# Design review of a minibinder against Internal virion protein A

The target was Internal virion protein A from Pseudomonadota.

Target sequence: MSNAVKQSKPFVRDTTIKDCAELAVTMREEDKQEVWHASRSSPKDVLLKSVSSSRLCWTVMWQGRVVAIFGVCGTKNDTGIPWMLASDDLVKIRKSFLRECKDYVNKMQEHHPLLANIAWTKNTAHIQWLKWLGFEFQEPFPFGEDKELFTYFYRKTQHV

Starting binder sequence: MTRETLERFRKFIESDNPAHQEFMNIFMDDKNEKVLKGEKVTAGDFEPFQKLYDLFFPFGNSGLALELVEELFEELEEEKEEEE

This is the structural model for those sequences.
Amino acid sequence: MSNAVKQSKPFVRDTTIKDCAELAVTMREEDKQEVWHASRSSPKDVLLKSVSSSRLCWTVMWQGRVVAIFGVCGTKNDTGIPWMLASDDLVKIRKSFLRECKDYVNKMQEHHPLLANIAWTKNTAHIQWLKWLGFEFQEPFPFGEDKELFTYFYRKTQHV
Amino acid sequence: MTRETLERFRKFIESDNPAHQEFMNIFMDDKNEKVLKGEKVTAGDFEPFQKLYDLFFPFGNSGLALELVEELFEELEEEKEEEE
């Protein structure tokens, strides 16, 4: 299995700490800026902190490379804080990734009746993905030292 | 803002190791509770948090940040008296 076939299709696996070091080098600019504006964190520090605090955490692999790491942290009242950080390669697999993302969001919500976080309004690709996944968005607000505009987003467990 | 949230901010400002992540946790928990209650979160709901951030983080001005927290407690107590 160490020589598993490298497929042209992306696949998802459980995250290892080594994945943080790889993605920290290749992180897309919009994700790096969002992290900096929100918390003054480096790519490596935010990845290590996010992975270590996550209840569920997955790595997206494509062509032998880490393309994204995503997961959910728990907080008060069983609310989940979903997060995702990616390289520029994510756009190349967006169709496959988006199709499967709903299943992962549903897995998160099995544990967390509310998912919520903030996003940088200039990280437009991620905002579009969150809207497609059914997250709701509130009015932007300035935040942090740079007063960059962020938006609060959330998804409640759906009633049938 | 709830009394619990204000108490968490007071403890945070007085703590030995106040970190951005703990501020964000207090901030997010307050907004998440509104959503869980079916209340709408608006841009105005974030204004007092931004004021606290500006007083505390860029310059470490815990005194002014605590004064703002105490003002918010007083406003909360006035609202309770009006609702009786």

All structures were computed, and all effects came from comparing these predictions, not from measurement.

1. Changing Gln50 to Trp in the binder's third helix was predicted to impair binding severely relative to the starting design, which remained the reference. The glutamine had rested against the target's Phe143 and Lys147 and hydrogen-bonded to the backbone of its Gly144. The variant could not be placed reliably on the target, so the cause was uncertain, but a rigid indole may have been too bulky for a site that suited a slender amide.

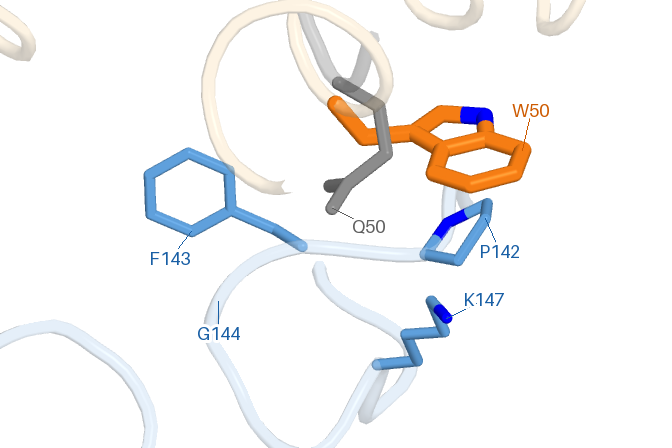
Gln50 to Trp, with the old side chain in gray, the new one in orange, and target Pro142, Phe143, Gly144 and Lys147 in blue. The close-ups each come from a single predicted structure, whose polar contacts are dashed; the discussion ignores those that don't recur across predictions.

2. Asp54 to Asn, one turn further along that helix, was computed to be unfavorable. The aspartate had formed a salt bridge with target Lys147, whereas the asparagine only grazed the target loop at Gly144, Glu145 and Lys147. Several contacts on the binder's second helix also disappeared. Since the two side chains are nearly the same size, the missing charge was the likeliest cause.

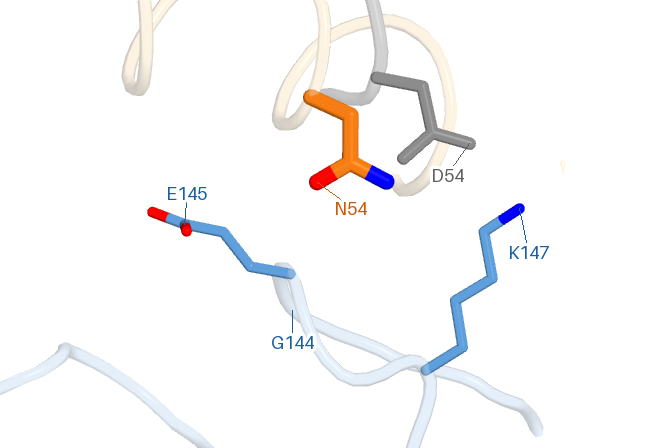
Asp54 to Asn beside target Gly144, Glu145 and Lys147.

3. With Leu36 to Tyr, at the end of its second helix, the binder was predicted to bind much more weakly. The leucine had made a nonpolar contact with target Leu114. No dependable arrangement of the complex emerged with tyrosine, so a poor fit of the larger ring and its hydroxyl was only a possible explanation.

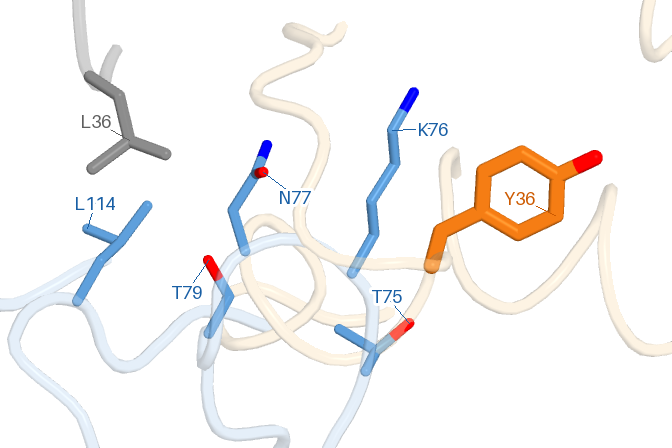
Leu36 to Tyr, overlaid on the reference pose, with target Thr75, Lys76, Asn77, Thr79 and Leu114.

4. Val41 to Leu, in the binder loop between the second and third helices, was predicted to improve binding. Valine had scarcely reached target Gln138 and Tyr152. Leucine settled against both, and its backbone formed a hydrogen bond to that glutamine. The longer side chain probably filled a gap and helped seat the loop, outweighing the packing lost between binder Val35 and target Lys156. This variant became the reference.

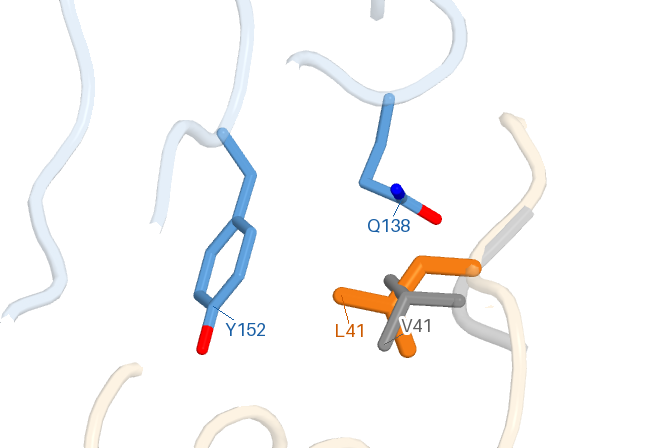
Val41 to Leu with target Gln138 and Tyr152.

5. The predicted effect of Pro58 to Val, in the binder's third helix, was positive. Proline had made no consistent contact with the target, while valine lay against target Glu145. The added contact may have helped, as may restoring the backbone amide hydrogen that proline cannot offer a helix. The edit joined Leu41 in the reference.

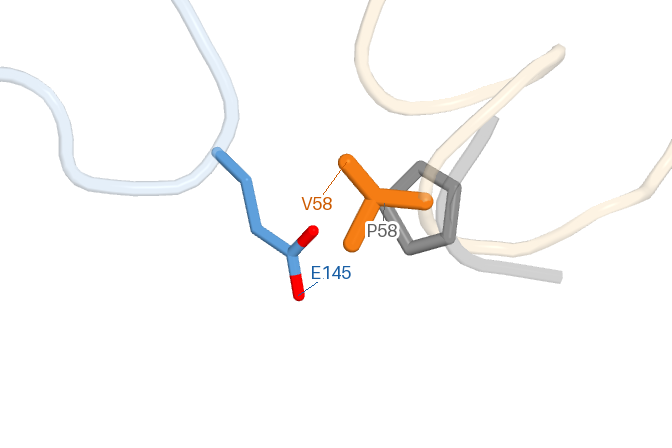
Pro58 to Val next to target Glu145.

6. Val35 to Leu, in the binder's second helix, was computed to be strongly unfavorable. Leucine kept valine's contacts with target Tyr152 and Tyr154 and its backbone hydrogen bond to target Lys156, but no longer met target Leu114. Binder Ala43 also came away from target Glu139. Moving the side chain's branch point outward may have fitted poorly against the two rings and shifted the neighboring structure.

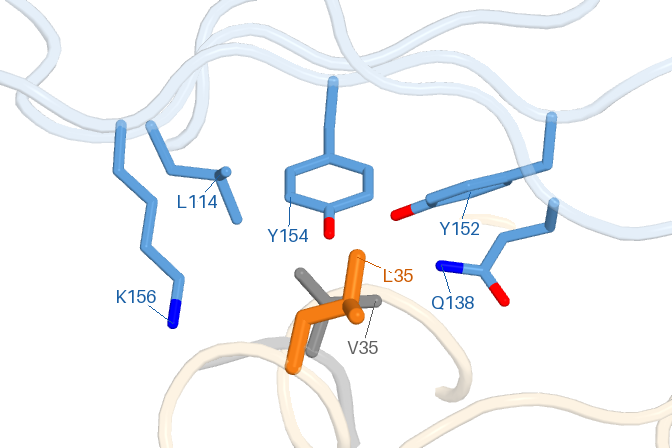
Val35 to Leu among target Leu114, Gln138, Tyr152, Tyr154 and Lys156.

7. The variant carrying His20 to Phe, early in the second helix, was predicted to bind worse. Both rings lay against target Ser39, and phenylalanine also reached target Phe143, while binder Tyr53 lost its own contact with that residue. The new ring may have displaced a useful interaction, and histidine's polar nitrogens were plausibly better company for the serine.

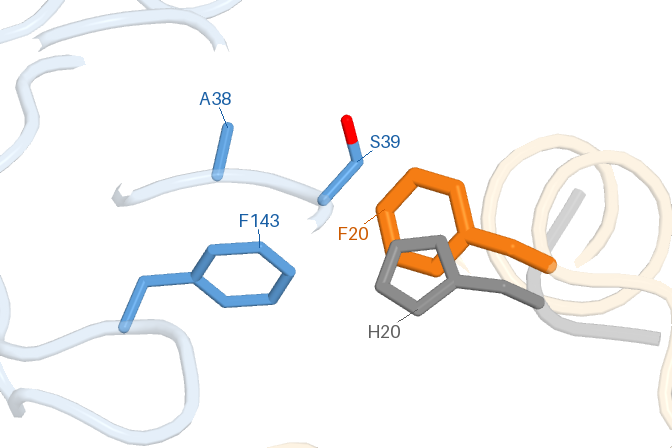
His20 to Phe with target Ala38, Ser39 and Phe143.

8. Glu4 to Ala, in the binder's first helix, was predicted to leave binding essentially unchanged, and it was not adopted. The glutamate's salt bridge with target Lys76 vanished, and alanine found no lasting partner. That ion pair apparently contributed little, as is common for charges exposed to water.

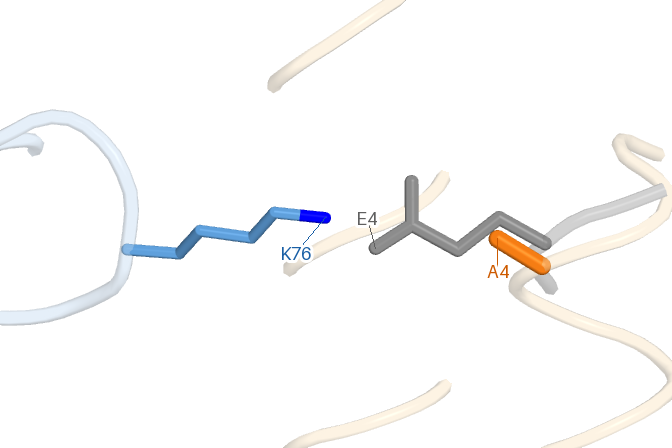
Glu4 to Ala and target Lys76.

9. For Glu33 to Asn, in the binder's second helix, the predicted effect was negative. A salt bridge with target Lys76 gave way to a hydrogen bond with target Asn77, and binder Glu4 and Asp29 lost their contacts with the lysine too. Since the Glu4 pairing had been dispensable, the cost more likely came from losing the Glu33 charge or from releasing the lysine more broadly.

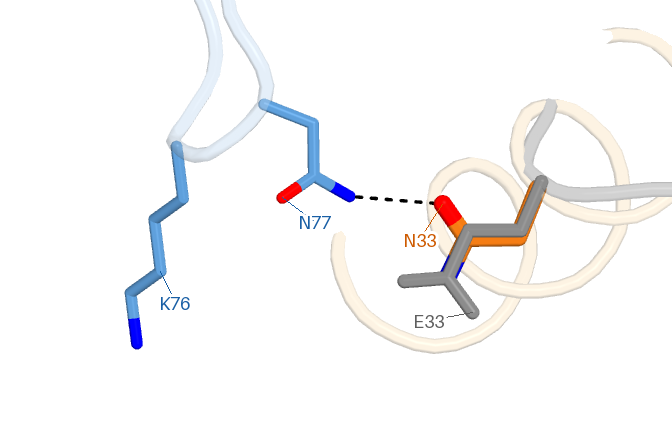
Glu33 to Asn near target Lys76 and Asn77.

10. Gly38 to His, in the loop after the binder's second helix, was predicted to impair binding greatly. Glycine had only brushed target Lys156, whereas histidine hydrogen-bonded to it, and binder Met28 gained contact with target Ala116. These contacts did not explain the result. The loop may have needed a backbone conformation that glycine adopts far more easily than other residues.

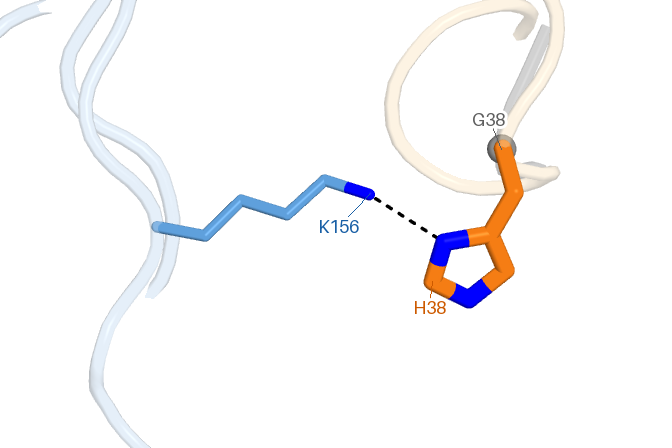
Gly38 to His beside target Lys156.

11. Changing Met28 to Arg, in the middle of the binder's second helix, was computed to be highly unfavorable. Methionine had nestled against target Asn117, Ile118 and Tyr152. Arginine instead touched target Ile81 and hydrogen-bonded to the asparagine. That bond probably could not repay the cost of taking a charged group out of water and onto a largely nonpolar strand surface.

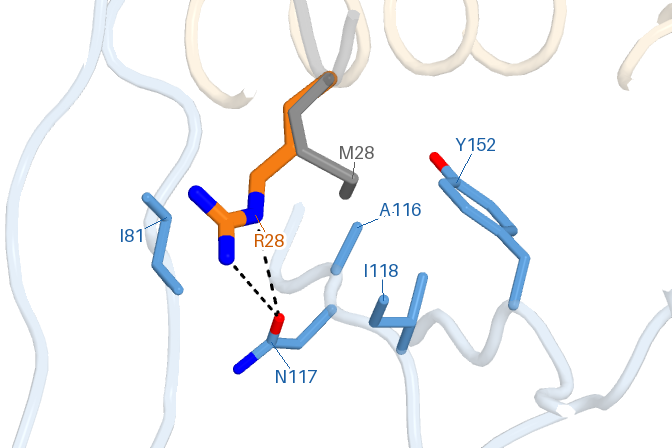
Met28 to Arg with target Ile81, Ala116, Asn117, Ile118 and Tyr152.

12. With Met28 to Ile at the same position, the binder was predicted to bind more tightly. On the target, isoleucine retained Asn117 and Tyr152 and exchanged Ile118 for Thr79 and Ala116. Among the accompanying shifts, binder Met24 took up target Ile118 and binder Asn25 reached target Thr75. A compact, uncharged side chain may have let the helix sit more snugly on the strands. The reference now carried Ile28, Leu41 and Val58.

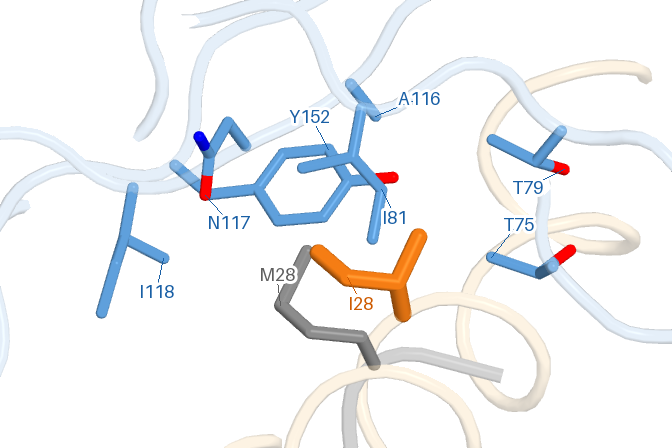
Met28 to Ile among target Thr75, Thr79, Ile81, Ala116, Asn117, Ile118 and Tyr152.

13. Lys31 to Gly, also in the binder's second helix, had a negative predicted effect. Lysine had lain against target Tyr152, which glycine hardly reached. Binder Ile28 lost that tyrosine as well, although binder Asn32 gained a backbone hydrogen bond to it. Lysine's methylene chain probably served as packing surface for the ring, and glycine may also have loosened the helix.

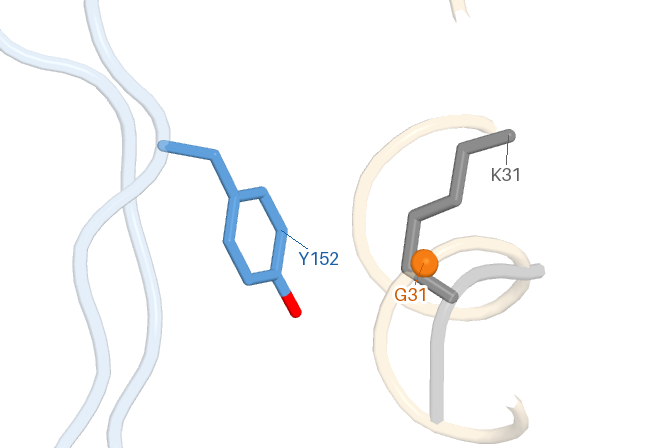
Lys31 to Gly next to target Tyr152.

14. The variant with Leu36 to Ala, at the end of the second helix, was predicted to bind far worse. Alanine gave up the contact with target Leu114 and merely skimmed target Lys156, and binder Val35 lost its backbone hydrogen bond to that lysine. Together with the earlier tyrosine variant, this suggested that the end of the helix needed a medium-sized aliphatic side chain to anchor it.

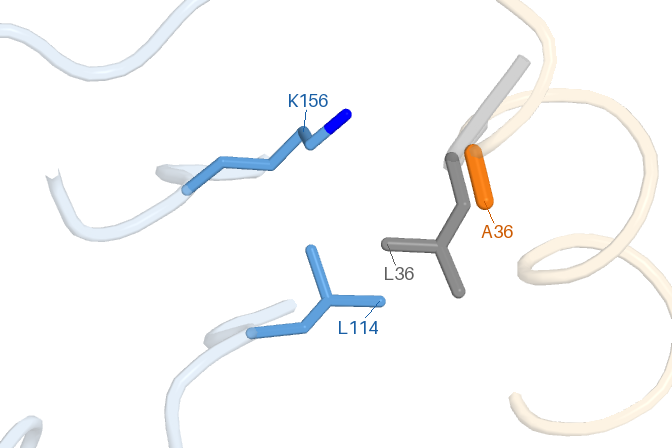
Leu36 to Ala with target Leu114 and Lys156.

15. Asn25 to Ser, in the binder's second helix, was computed to be about neutral, leaving the reference unchanged. Serine preserved the contact with target Thr75 and added a hydrogen bond to the backbone of target Lys76, while binder Gln21 gained one to target Ser53. These bonds may simply have replaced equivalent ones to water.

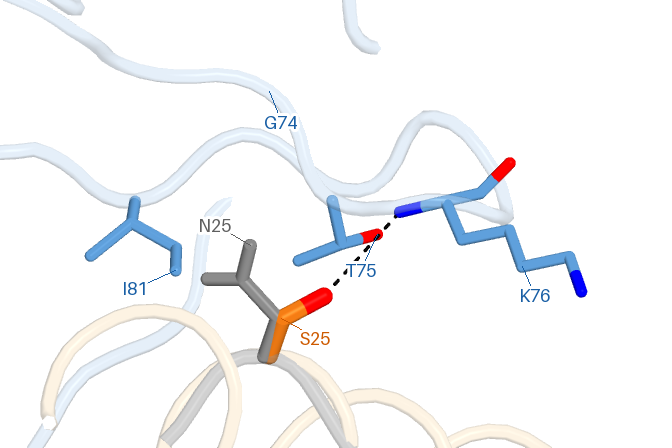
Asn25 to Ser near target Gly74, Thr75, Lys76 and Ile81.

16. Lys40 to Ile, in the loop before the binder's third helix, was predicted to impair binding. Neither side chain made more than glancing contact with target Gln138, so the local contacts offered no explanation. Further off, binder Phe27 lost target Ile118, and binder Ile28 traded target Thr79 and Tyr152 for Ile81. The effect may have been indirect, through the shape of the loop.

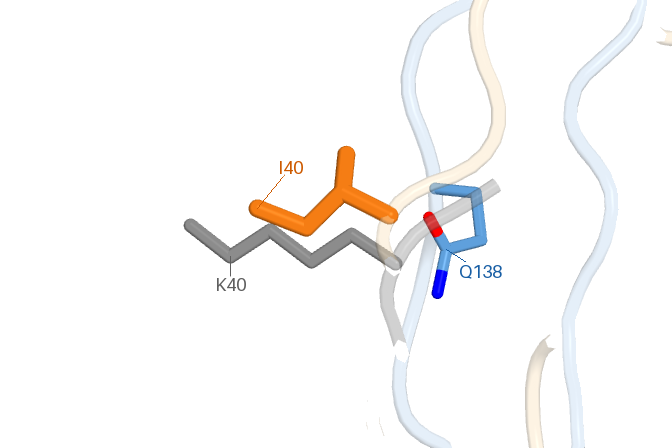
Lys40 to Ile and target Gln138.

17. Val35 to Ile, in the binder's second helix, had no appreciable predicted effect and was not carried forward. Like leucine earlier, isoleucine kept target Tyr152 and Tyr154 and the backbone hydrogen bond to target Lys156 while losing target Leu114. That loss alone was therefore unlikely to explain leucine's large penalty. Valine and isoleucine both branch at the beta carbon, which suggested that this shape mattered.

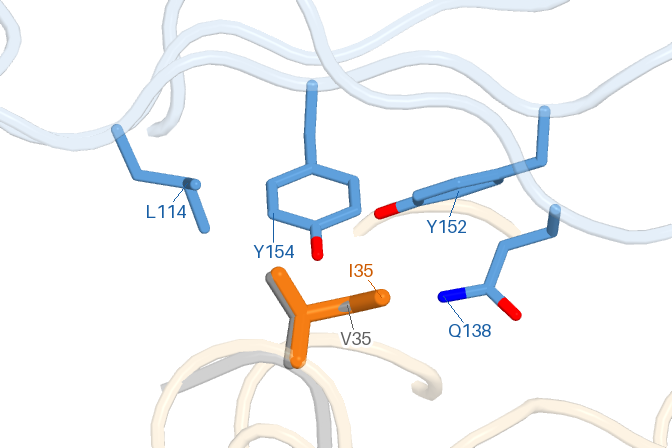
Val35 to Ile among target Leu114, Gln138, Tyr152 and Tyr154.

18. With Leu41 to Met, in the loop before its third helix, the binder was predicted to bind about as well as the reference, and leucine stayed. Methionine reproduced the packing against target Gln138 and Tyr152 and the backbone hydrogen bond to the glutamine. Either nonpolar side chain seemed long enough to span the distance that valine had not.

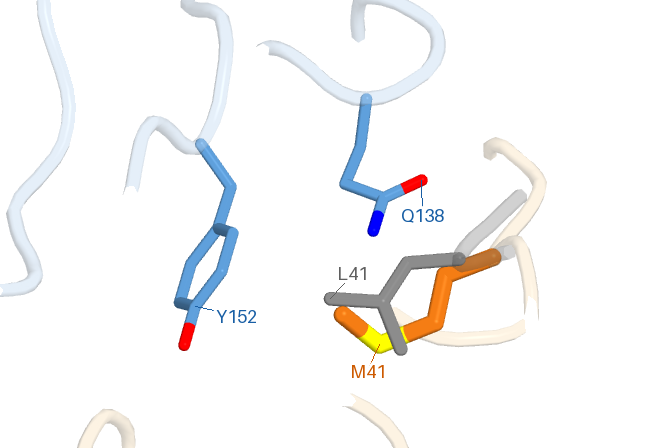
Leu41 to Met with target Gln138 and Tyr152.

The best design overall was variant 12, which combined Met28 to Ile, Val41 to Leu and Pro58 to Val. It was predicted to bind much more tightly than the starting design, and its interface was modelled with confidence.

Final binder sequence: MTRETLERFRKFIESDNPAHQEFMNIFIDDKNEKVLKGEKLTAGDFEPFQKLYDLFFVFGNSGLALELVEELFEELEEEKEEEE

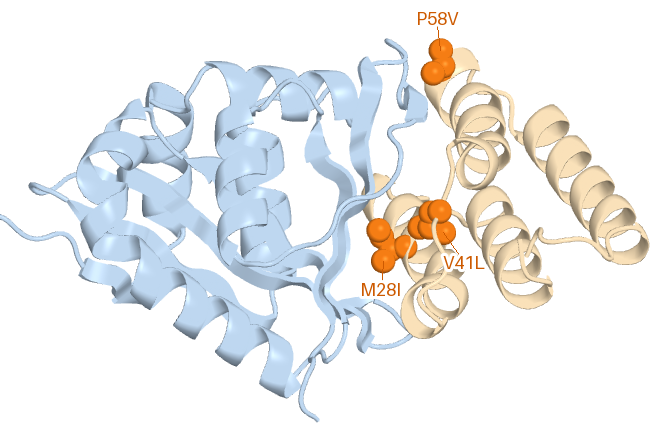
The final complex, with the target in pale blue, the binder in pale orange, and the binder's edited Ile28, Leu41 and Val58 side chains as orange spheres.

The predictions favored a binder that covered the target's strands with closely fitted nonpolar side chains. Target Tyr152 was central, contacted by binder Ile28, Lys31, Val35, Leu41 and Phe46. In the binder, the preferred choices were isoleucine at 28, a side chain able to reach the ring at 31, a beta-branched residue at 35, leucine at 36, and leucine or methionine at 41. Binder Met24, Phe27, Phe46 and Tyr53 covered target Ile118, Phe141 and Phe143, although no edit tested them.

Along the target's stretch from Phe143 to Lys147, the predictions favored binder Gln50 for its hydrogen bonds to the target backbone, a negative charge at 54, and valine over proline at 58. Elsewhere in the binder they favored keeping His20, Gly38 and Lys40, as well as Glu33, although its salt bridge was not among the final contacts. Positions 4 and 25 each tolerated a smaller residue.

The binder edits to avoid, as computed, were bulky aromatics at 36 and 50, arginine at 28, leucine at 35, truncation at 31 or 36, and histidine in place of the loop's Gly38. An extra hydrogen bond alone was a poor guide: every predicted gain came from an aliphatic side chain that appeared to suit the space available.